The surface our binder covers is a stretch of beta strands, rich in acidic side chains and bordered by helices and loops. It belongs to an L,D-transpeptidase from an unclassified Okeania, and the sequence may be just one domain of that protein. The binder is an antibody Fv, with a heavy chain, HC, and a light chain, LC. Every structure and every verdict on binding here comes from computation, not experiment.

Here is the target: MKHNIWTIGFLTGLILSLSNIDKAVTVRSESVDNLAQSQDIARSAKLTASQLKWLVSIDKKKIELGEKSKKSIDEFKVIVPTFIPPGFNVDDLEIIDNNSELSYRIVYRNSNNSCFYLIKTTNLKPRQPPDYGVKVWEVVEVDSPILGKVYLDYYQSGVISSQSCIRLRTSENIEFESPVWAQKCKVISMQEAVKIIESLQYLNP

And here is the starting antibody: VH: EVQLVESGGGLVQPGGSLRLSCAASGFKVNSTESHWVRQAPGKGLEWVASIRLNRGKTYYADSVKGRFTISADTSKNTAYLQMNSLRAEDTAVYYCAREHFRYGNGLGYWGQGTLVTVSS VL: DIQMTQSPSSLSASVGDRVTITCRASQSIDFFLAWYQQKPGKAPKLLIYSAISLASGVPSRFSGSRSGTDFTLTISSLQPEDFATYYCQQFYSDPETFGQGTKVEIK

Backbone model:
């Protein structure tokens, strides 16, 4: 599906929603600051204008968040990395947006065929890779401004059996891995992975 | 929900041509891996063709290479299979299928199929 | 080309039985294998992806395993709705070939 629509349009939607000049000026000022910050974040994440527009279309949607013990209504907040290792670009962006699931995957790849992905999803069912045959060689603690204290595993996958991998050890609604599971690409370094996780930001703070 | 709907099947003479379509709804993608899988009457599944639009790569089974062309129009969320120089052994139900990006080694979405009959 | 040899081609079983279906790859394919269920007149349905992982909505009585180039689909306690034909498919390389199928019938 081609996506040709410019992102500037959403800025103008906030200008006239207020009933007085002081409120309109305040909303306009916050709206302009948020747009500039979001465009800076998108540029750092190496998103094209069309990729940004697709992600914005799902940002802040109201969702029923189903945790194991309870369900709540929340906003779906898009996150992206703002550190992209030199030579990497967005290789693929996929979005699922329907009545049963809201999800996206951003895949990054360089010319040496190293790759990694970030997924956020409302689908809370168990995900890959399973712990079948996994040998964890290293665990690194990382502070994420979005996720707090999290852990990266450097491991040998029982699923991609001859491949060293890095995974984010976190909840099932956010996934980060290298290499991209089911693609024949190479793992990034742990140092790169740490910087990527430390750089996670909301697309639209 | 996600739906894949095939169309364009029918009866055709040997040597003829048909164009199958697979229209998808219920998700938004700007890249796609689309697959065609066929099943002759009373037989098993046979992979026919795949496309990765982002990478511009197409793949074909030896039995159809040079005769079939897979393509996609992302603006219409539709994949196509152009079938030329049809033979009796091409008679089958043709399914379109797609991966879910969380089920990386598997076709999670399937259409209900469209019948192609090649007969004099 | 990678050949996927599926066995048995058919089997008869009773409700409650443990059923095992095997696919053998002609070369290493790591975990790049899926299992499908197909009922007459219907499209295939994904059961297992990445050789061992259960697809969404599939009952836990289904499981997949790998030993080298041998892959196994197991149904721990066969139910009436499990009488169908089962296929494996490899995703390691082009062409992404299917096994020839295993029909599970009522004994």
């Amino acid at each position: 599906m081609k996506h040709n629509i410019w992102t500037i349009g959403f800025l103008t939607g906030l200008i006239l929603s207020l009933s007085n000049i002081d409120k309109a000026v305040t909303v306009r000022s916050e709206s302009v600051d948020n747009l500039a910050q979001s465009q800076d974040i998108a540029r750092s994440a190496k998103l094209t204008a069309s990729q940004l527009k697709w992600l914005v279309s799902i940002d802040k949607k109201k969702i029923e968040l189903g945790e194991k013990s309870k369900k709540s209504i929340d906003e779906f907040k898009v996150i992206v990395p703002t550190f992209i290792p030199p030579g990497f670009n967005v290789d693929d962006l996929e979005i699922i947006d329907n009545n049963s699931e809201l999800s996206y995957r951003i895949v990054y790849r360089n010319s040496n065929n190293s790759c990694f992905y970030l997924i956020k999803t409302t689908n809370l069912k168990p995900r890959q890779p399973p712990d079948y045959g996994v040998k964890v060689w290293e665990v690194v603690e990382v502070d994420s401004p979005i996720l707090g204290k999290v852990y990266l595993d450097y491991y040998q996958s029982g699923v991609i059996s001859s491949q060293s991998c890095i995974r984010l050890r976190t909840s099932e609604n956010i996934e980060f891995e290298s290499p991209v599971w089911a693609q024949k690409c190479k793992v990034i370094s742990m140092q790169e992975a740490v910087k990527i996780i430390e750089s996670l930001q909301y697309l639209n703070p | 929900e996600v739906q894949l709907v095939e169309s364009g099947g029918g009866l055709v003479q040997p040597g003829g041509s048909l164009r199958l379509s697979c229209a998808a709804s219920g998700f938004k993608v700007n890249s796609t891996e689309s697959h065609w899988v066929r099943q002759a009457p009373g037989k098993g599944l046979e992979w026919v063709a795949s496309i990765r639009l982002n990478r511009g790569k197409t793949y074909y089974a030896d039995s159809v290479k040079g005769r079939f062309t897979i393509s996609a129009d992302t603006s219409k969320n539709t994949a196509y299979l152009q079938m030329n120089s049809l033979r009796a052994e091409d008679t089958a139900v043709y399914y379109c299928a797609r991966e879910h990006f969380r089920y990386g080694n598997g076709l999670g979405y399937w259409g209900q199929g469209t019948l192609v009959t090649v007969s004099s | 080309d990678i050949q996927m040899t599926q066995s048995p081609s058919s089997l008869s079983a009773s409700v409650g039985d443990r059923v095992t279906i095997t696919c053998r790859a002609s070369q290493s394919i790591d975990f790049f294998l899926a299992w499908y269920q197909q009922k007459p007149g219907k499209a295939p349905k994904l059961l297992i992806y990445s050789a061992i992982s259960l697809a969404s909505g599939v009952p836990s009585r289904f499981s997949g395993s790998r030993s080298g180039t041998d892959f196994t689909l197991t149904i721990s306690s066969l139910q009436p709705e499990d009488f169908a034909t089962y296929y494996c498919q490899q995703f390691y390389s082009d062409p992404e070939t299917f096994g020839q199928g295993t029909k599970v019938e009522i004994k």

Numbering runs sequentially along each chain, not by an antibody scheme. Binder residues carry HC or LC, and unlabelled residues are the target's. Each round is compared with the parent sequence, the best design so far.

We begin with glutamate in place of HC Gly26 and glutamine in place of HC Arg102. This design is predicted to bind more weakly. In the parent sequence, the glycine's backbone hydrogen-bonds to Asn98, and the arginine, in CDR-H3, forms a salt bridge with Glu175. Neutral glutamine cannot make that bridge, but the new complex is too uncertain to tell us which change matters.

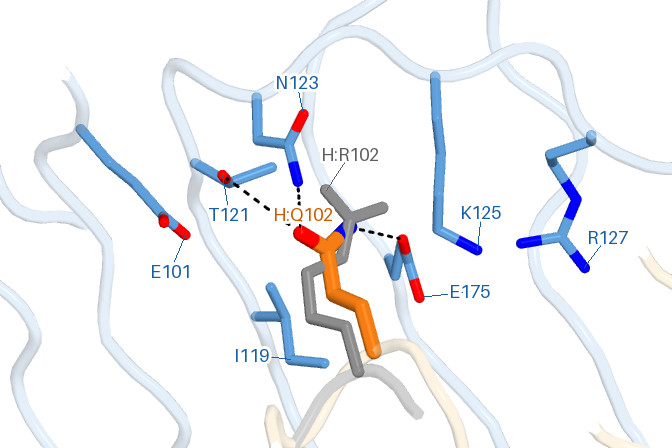
Glutamine in place of HC Arg102 near Thr121, Asn123 and Glu175, with the old side chain gray, the new one orange and target residues blue. These views use one predicted model apiece and draw its polar contacts as dashes; only those that persist from model to model count as bonds in the text.

Round two puts glycine in place of HC Lys28 and isoleucine in place of LC Phe31, and it comes out far behind in the prediction. The lysine lies against Trp54 while its backbone pairs with Ile95; the phenylalanine rests on Tyr132, Gly158 and Val159. Both replacements are smaller and may give up nonpolar contact, though no reliable binding geometry emerges.

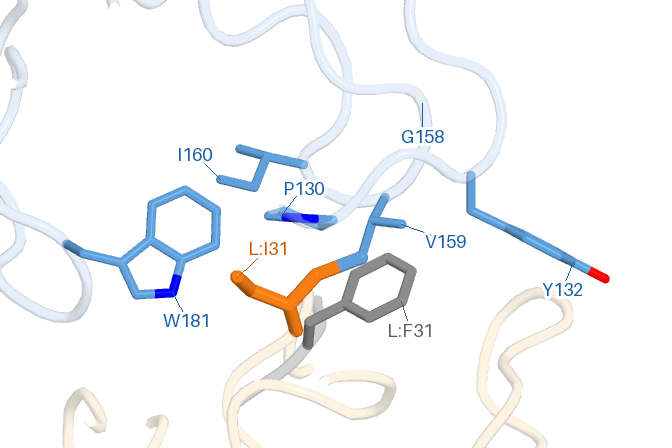
Isoleucine in place of LC Phe31, near Tyr132, Gly158 and Val159.

Next come serine in place of HC Val29 and aspartate in place of HC Gly104. The pair is predicted to bind more tightly. Where valine only grazed Trp54, serine hydrogen-bonds to Asp92 and sits against Glu94, and a small hydroxyl plausibly suits these acidic neighbours. The aspartate, meanwhile, settles against Ala182. Either could be responsible, and both enter the parent sequence.

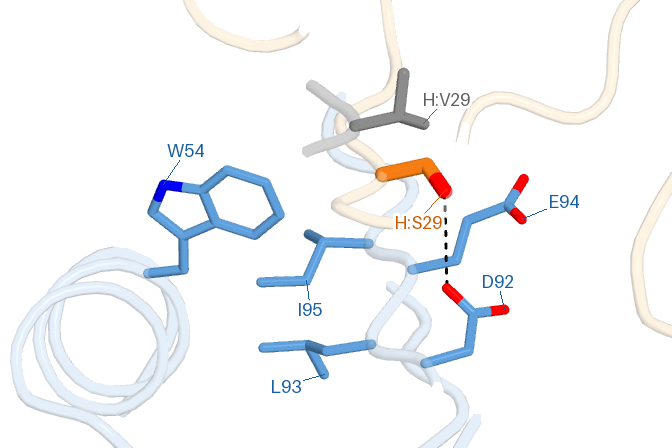
Serine in place of HC Val29, beside Trp54, Asp92 and Glu94.

With isoleucine in place of HC Lys28 and serine in place of HC Asn30, predicted binding is worse. Both positions keep their contact with Trp54 and their backbone bonds to Ile95 and Leu93, and serine even adds a hydrogen bond to Asp92. Elsewhere, HC Asn54 loses its bond to Asp91. These shifts don't clearly explain the result.

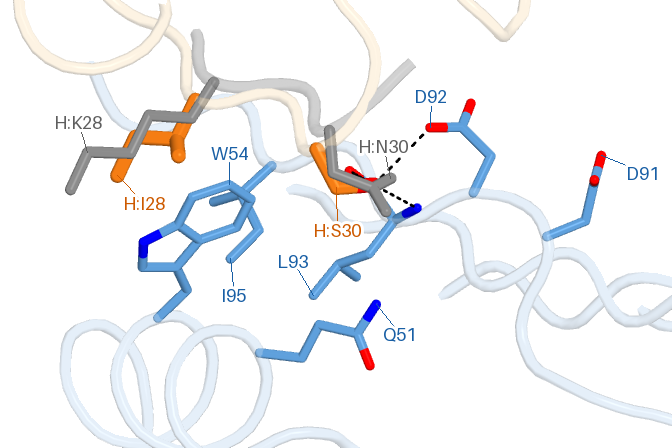
Isoleucine in place of HC Lys28 and serine in place of HC Asn30, near Trp54, Asp92, Leu93 and Ile95.

Round five tries asparagine in place of HC Gly26 and histidine in place of HC Lys28. The prediction is for much weaker binding. Glycine's backbone bonds to Asp97 and Asn98 disappear, and histidine keeps the pairing with Ile95 but leaves Trp54. CDR-H1 seems to lose part of its hold along the strand.

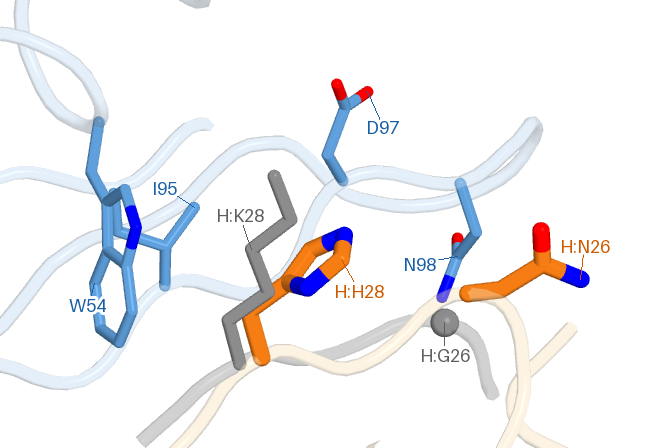
Asparagine in place of HC Gly26 and histidine in place of HC Lys28, near Trp54, Ile95, Asp97 and Asn98.

On the light chain, asparagine in place of LC Asp30 with phenylalanine in place of LC Tyr92 comes out behind in the prediction. The aspartate only brushes Ile160 and Ser161, and asparagine makes no lasting contact. The bond from LC position 92 to Lys184 survives, since it uses the binder's backbone.

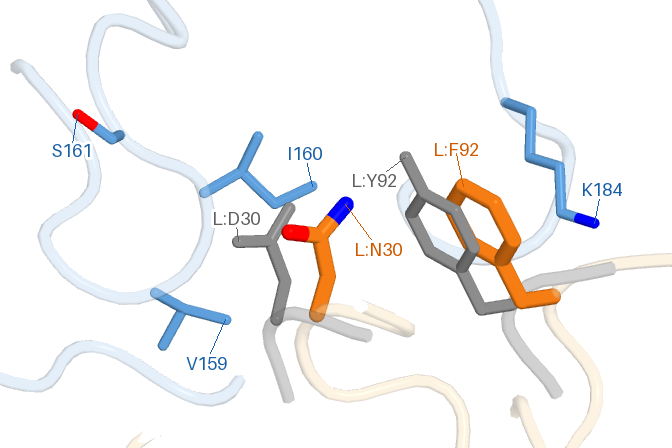
Asparagine in place of LC Asp30 and phenylalanine in place of LC Tyr92, near Ile160, Ser161 and Lys184.

Now take glutamate in place of LC Asp30, again with phenylalanine in place of LC Tyr92. Predicted binding is about level, and the parent sequence stays. Glutamate skims the loop from Val159 to Ser161, and the Lys184 bond persists. So alongside this phenylalanine, glutamate fares better than asparagine, although such faint contacts hardly tell us why.

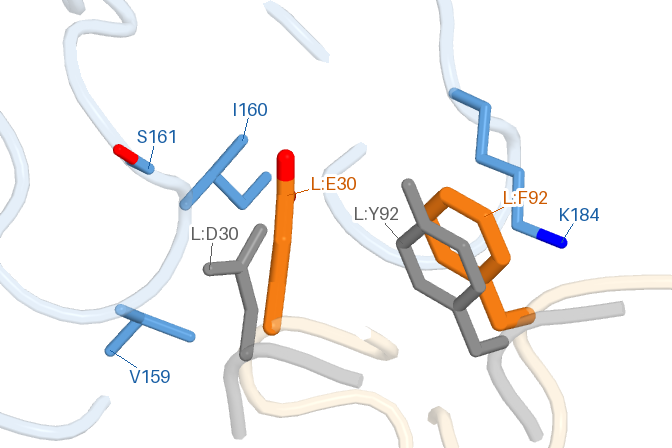
Glutamate in place of LC Asp30 and phenylalanine in place of LC Tyr92, near Val159, Ser161 and Lys184.

Round eight brings threonine in place of HC Asn54 and tryptophan in place of HC His100, and the design is predicted to bind worse. Threonine stays engaged, bonding to the backbone of Asp91 and touching Asp92. Tryptophan, however, gives up histidine's contact with Ile96, and nearby HC Arg102 comes off Ile119. Perhaps the double ring is too bulky here.

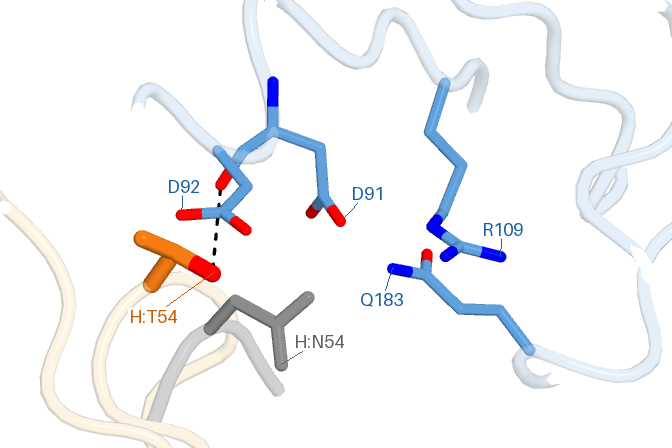
Threonine in place of HC Asn54, beside Asp91 and Asp92.

Then we have phenylalanine in place of HC Arg102 and leucine in place of LC Tyr92. Predicted binding weakens. Phenylalanine touches Ile119, but the arginine's contacts with Thr121 and Arg127 are gone, as is the Glu175 salt bridge, which an uncharged ring cannot replace. HC Phe101 loses Ile119, and leucine gives up the backbone bond to Lys184, so either chain could be responsible.

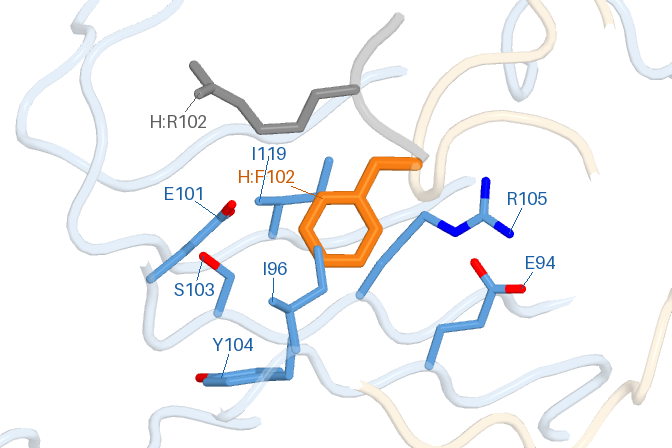
Phenylalanine in place of HC Arg102, with Ile96, Glu101, Arg105 and Ile119.

Glycine in place of HC Thr32, together with tyrosine in place of LC Phe32, comes out ahead in the prediction. Tyrosine keeps the ring against Lys184 and adds a hydrogen bond to the backbone of Trp181, something phenylalanine's side chain cannot do. Neither threonine nor glycine holds a contact with the target, though an effect on loop shape remains possible. We carry both changes forward.

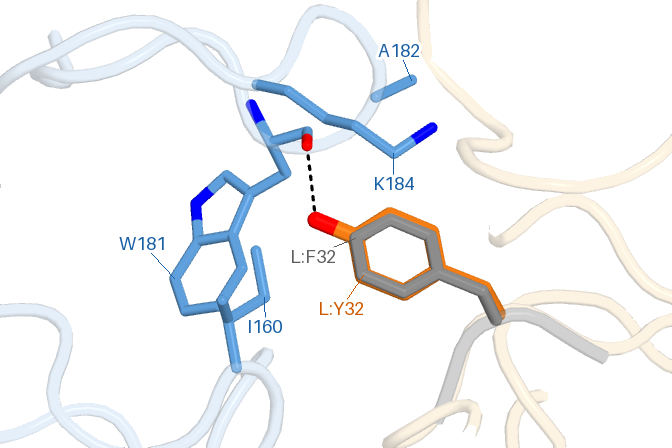
Tyrosine in place of LC Phe32, near Trp181 and Lys184.

In round eleven, serine in place of HC Gly26 and glutamine in place of LC Asp30 leave predicted binding essentially unchanged. Serine preserves the backbone pairing with Asp97 and rests against Asn98 instead of bonding to it. Glutamine drops the bond that aspartate makes to Ser161 in this parent sequence, which suggests that neither that bond nor the charge is essential. We keep neither change.

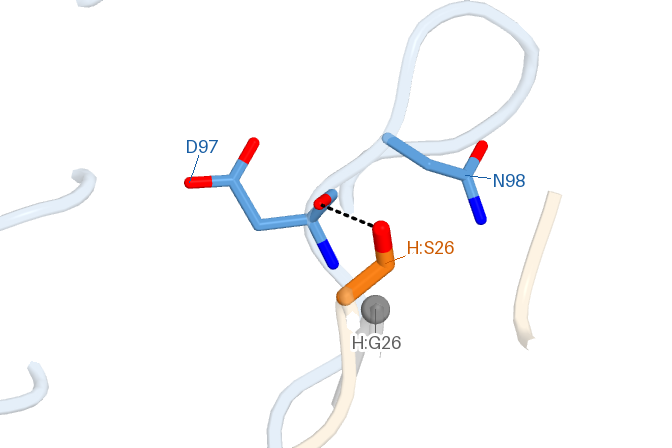
Serine in place of HC Gly26, beside Asp97 and Asn98.

Next, aspartate goes in place of HC Asn30 and tyrosine in place of HC His100. This combination is predicted to bind better. Aspartate retains the bonds to the Leu93 backbone and gains one to Gln51. Tyrosine still covers Ile96 and also hydrogen-bonds to Glu101 and Asn123, so a single ring tipped with a hydroxyl may fit where tryptophan did not. HC Ser31 loses a backbone bond to Asp92. Both changes join the parent sequence, with the credit undivided.

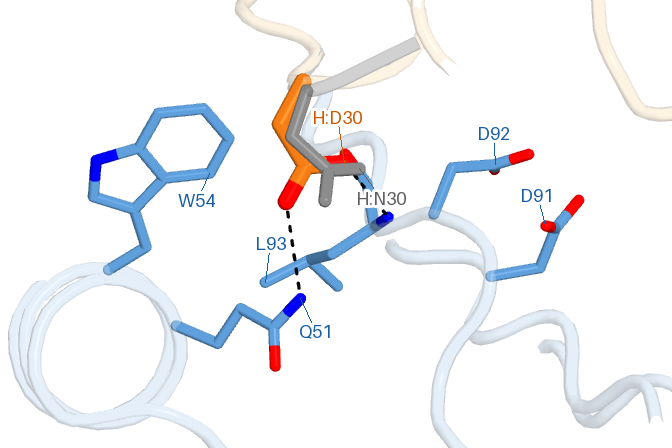
Aspartate in place of HC Asn30, among Gln51, Trp54, Asp92 and Leu93.

With lysine in place of HC Arg55 and aspartate in place of HC Asn105, the design is predicted to bind more weakly. Lysine keeps the salt bridge to Asp91 but loses arginine's packing against Arg109 and its hydrogen bond to Gln183. The broad, flat guanidinium group apparently offers more than charge. The aspartate moves onto Ala182, and contacts shift around Asp92 and Ile96, so the cause is not isolated.

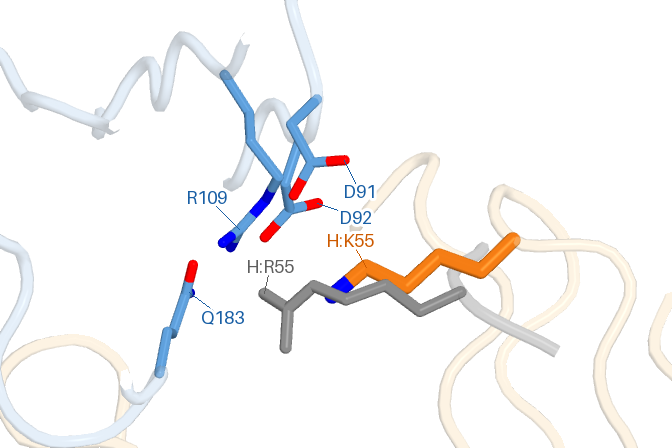
Lysine in place of HC Arg55, near Asp91, Arg109 and Gln183.

Round fourteen uses arginine in place of HC Lys28 and asparagine in place of HC Arg55, and it falls behind in the prediction. The new arginine keeps Trp54 and Ile95 and adds a bond to Ser57. The short, neutral asparagine loses touch with the target, Asp91 included, which probably outweighs that gain.

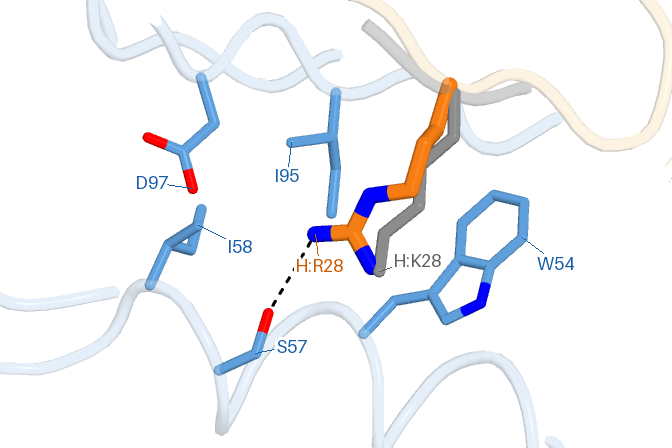
Arginine in place of HC Lys28, near Trp54, Ser57 and Ile95.

Glutamine in place of HC Lys28, with aspartate in place of HC Glu33, is predicted to bind far worse. In the parent sequence, the lysine lies on Trp54 and the glutamate sits near the like charge of Glu94. The variant cannot be placed on the target with confidence, so its contacts offer no explanation.

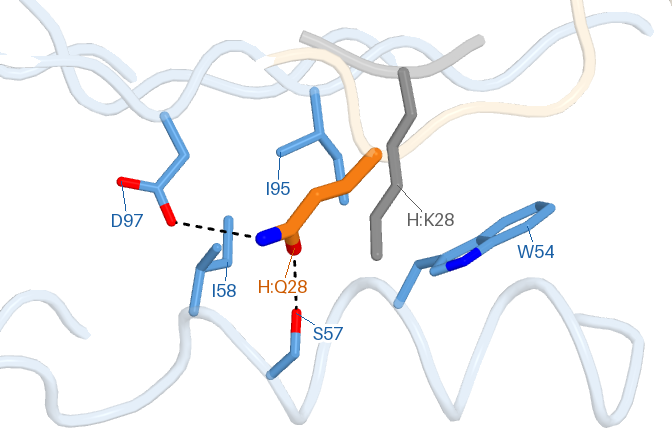
Glutamine in place of HC Lys28, near Trp54 and Ile95.

The best design overall is therefore the one from round twelve, with a confidently modelled interface and far better predicted binding than the start. It carries HC Ser29, HC Asp30, HC Gly32, HC Tyr100, HC Asp104 and LC Tyr32.

Here is its sequence: VH: EVQLVESGGGLVQPGGSLRLSCAASGFKSDSGESHWVRQAPGKGLEWVASIRLNRGKTYYADSVKGRFTISADTSKNTAYLQMNSLRAEDTAVYYCAREYFRYDNGLGYWGQGTLVTVSS VL: DIQMTQSPSSLSASVGDRVTITCRASQSIDFYLAWYQQKPGKAPKLLIYSAISLASGVPSRFSGSRSGTDFTLTISSLQPEDFATYYCQQFYSDPETFGQGTKVEIK

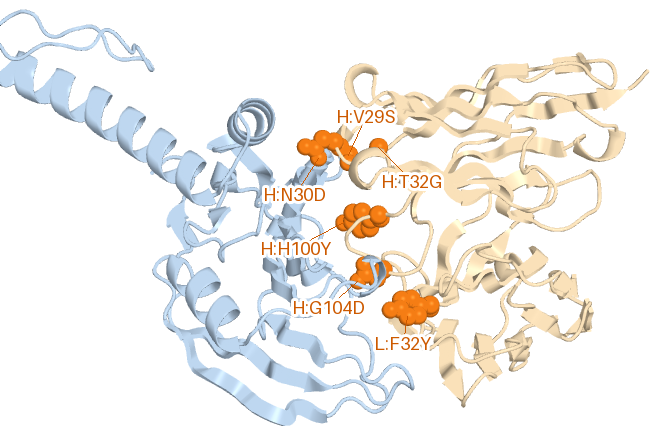
The whole final complex, with the target pale blue, the binder pale orange and the side chains that differ from the start as orange spheres.

So what does this target want? The predictions favor a CDR-H1 whose backbone pairs with Leu93, Ile95 and Asp97, with glycine or serine at HC 26, lysine against Trp54 at HC 28, and small polar residues at HC 29 and 30. They favor tyrosine at HC 100, reaching Glu101 and Asn123, next to HC Phe101, which spreads over Ile96 and Ile119 and is never varied here. Arginines at HC 55 and 102 answer Asp91 and Glu175. On the light chain, tyrosine at LC 32 and an aromatic residue at LC 92 suit the region around Trp181 and Lys184.

The predictions count against replacing either arginine or HC Lys28, and against larger residues at HC 26 or tryptophan at HC 100. Because every change comes paired with another, these preferences remain inferences.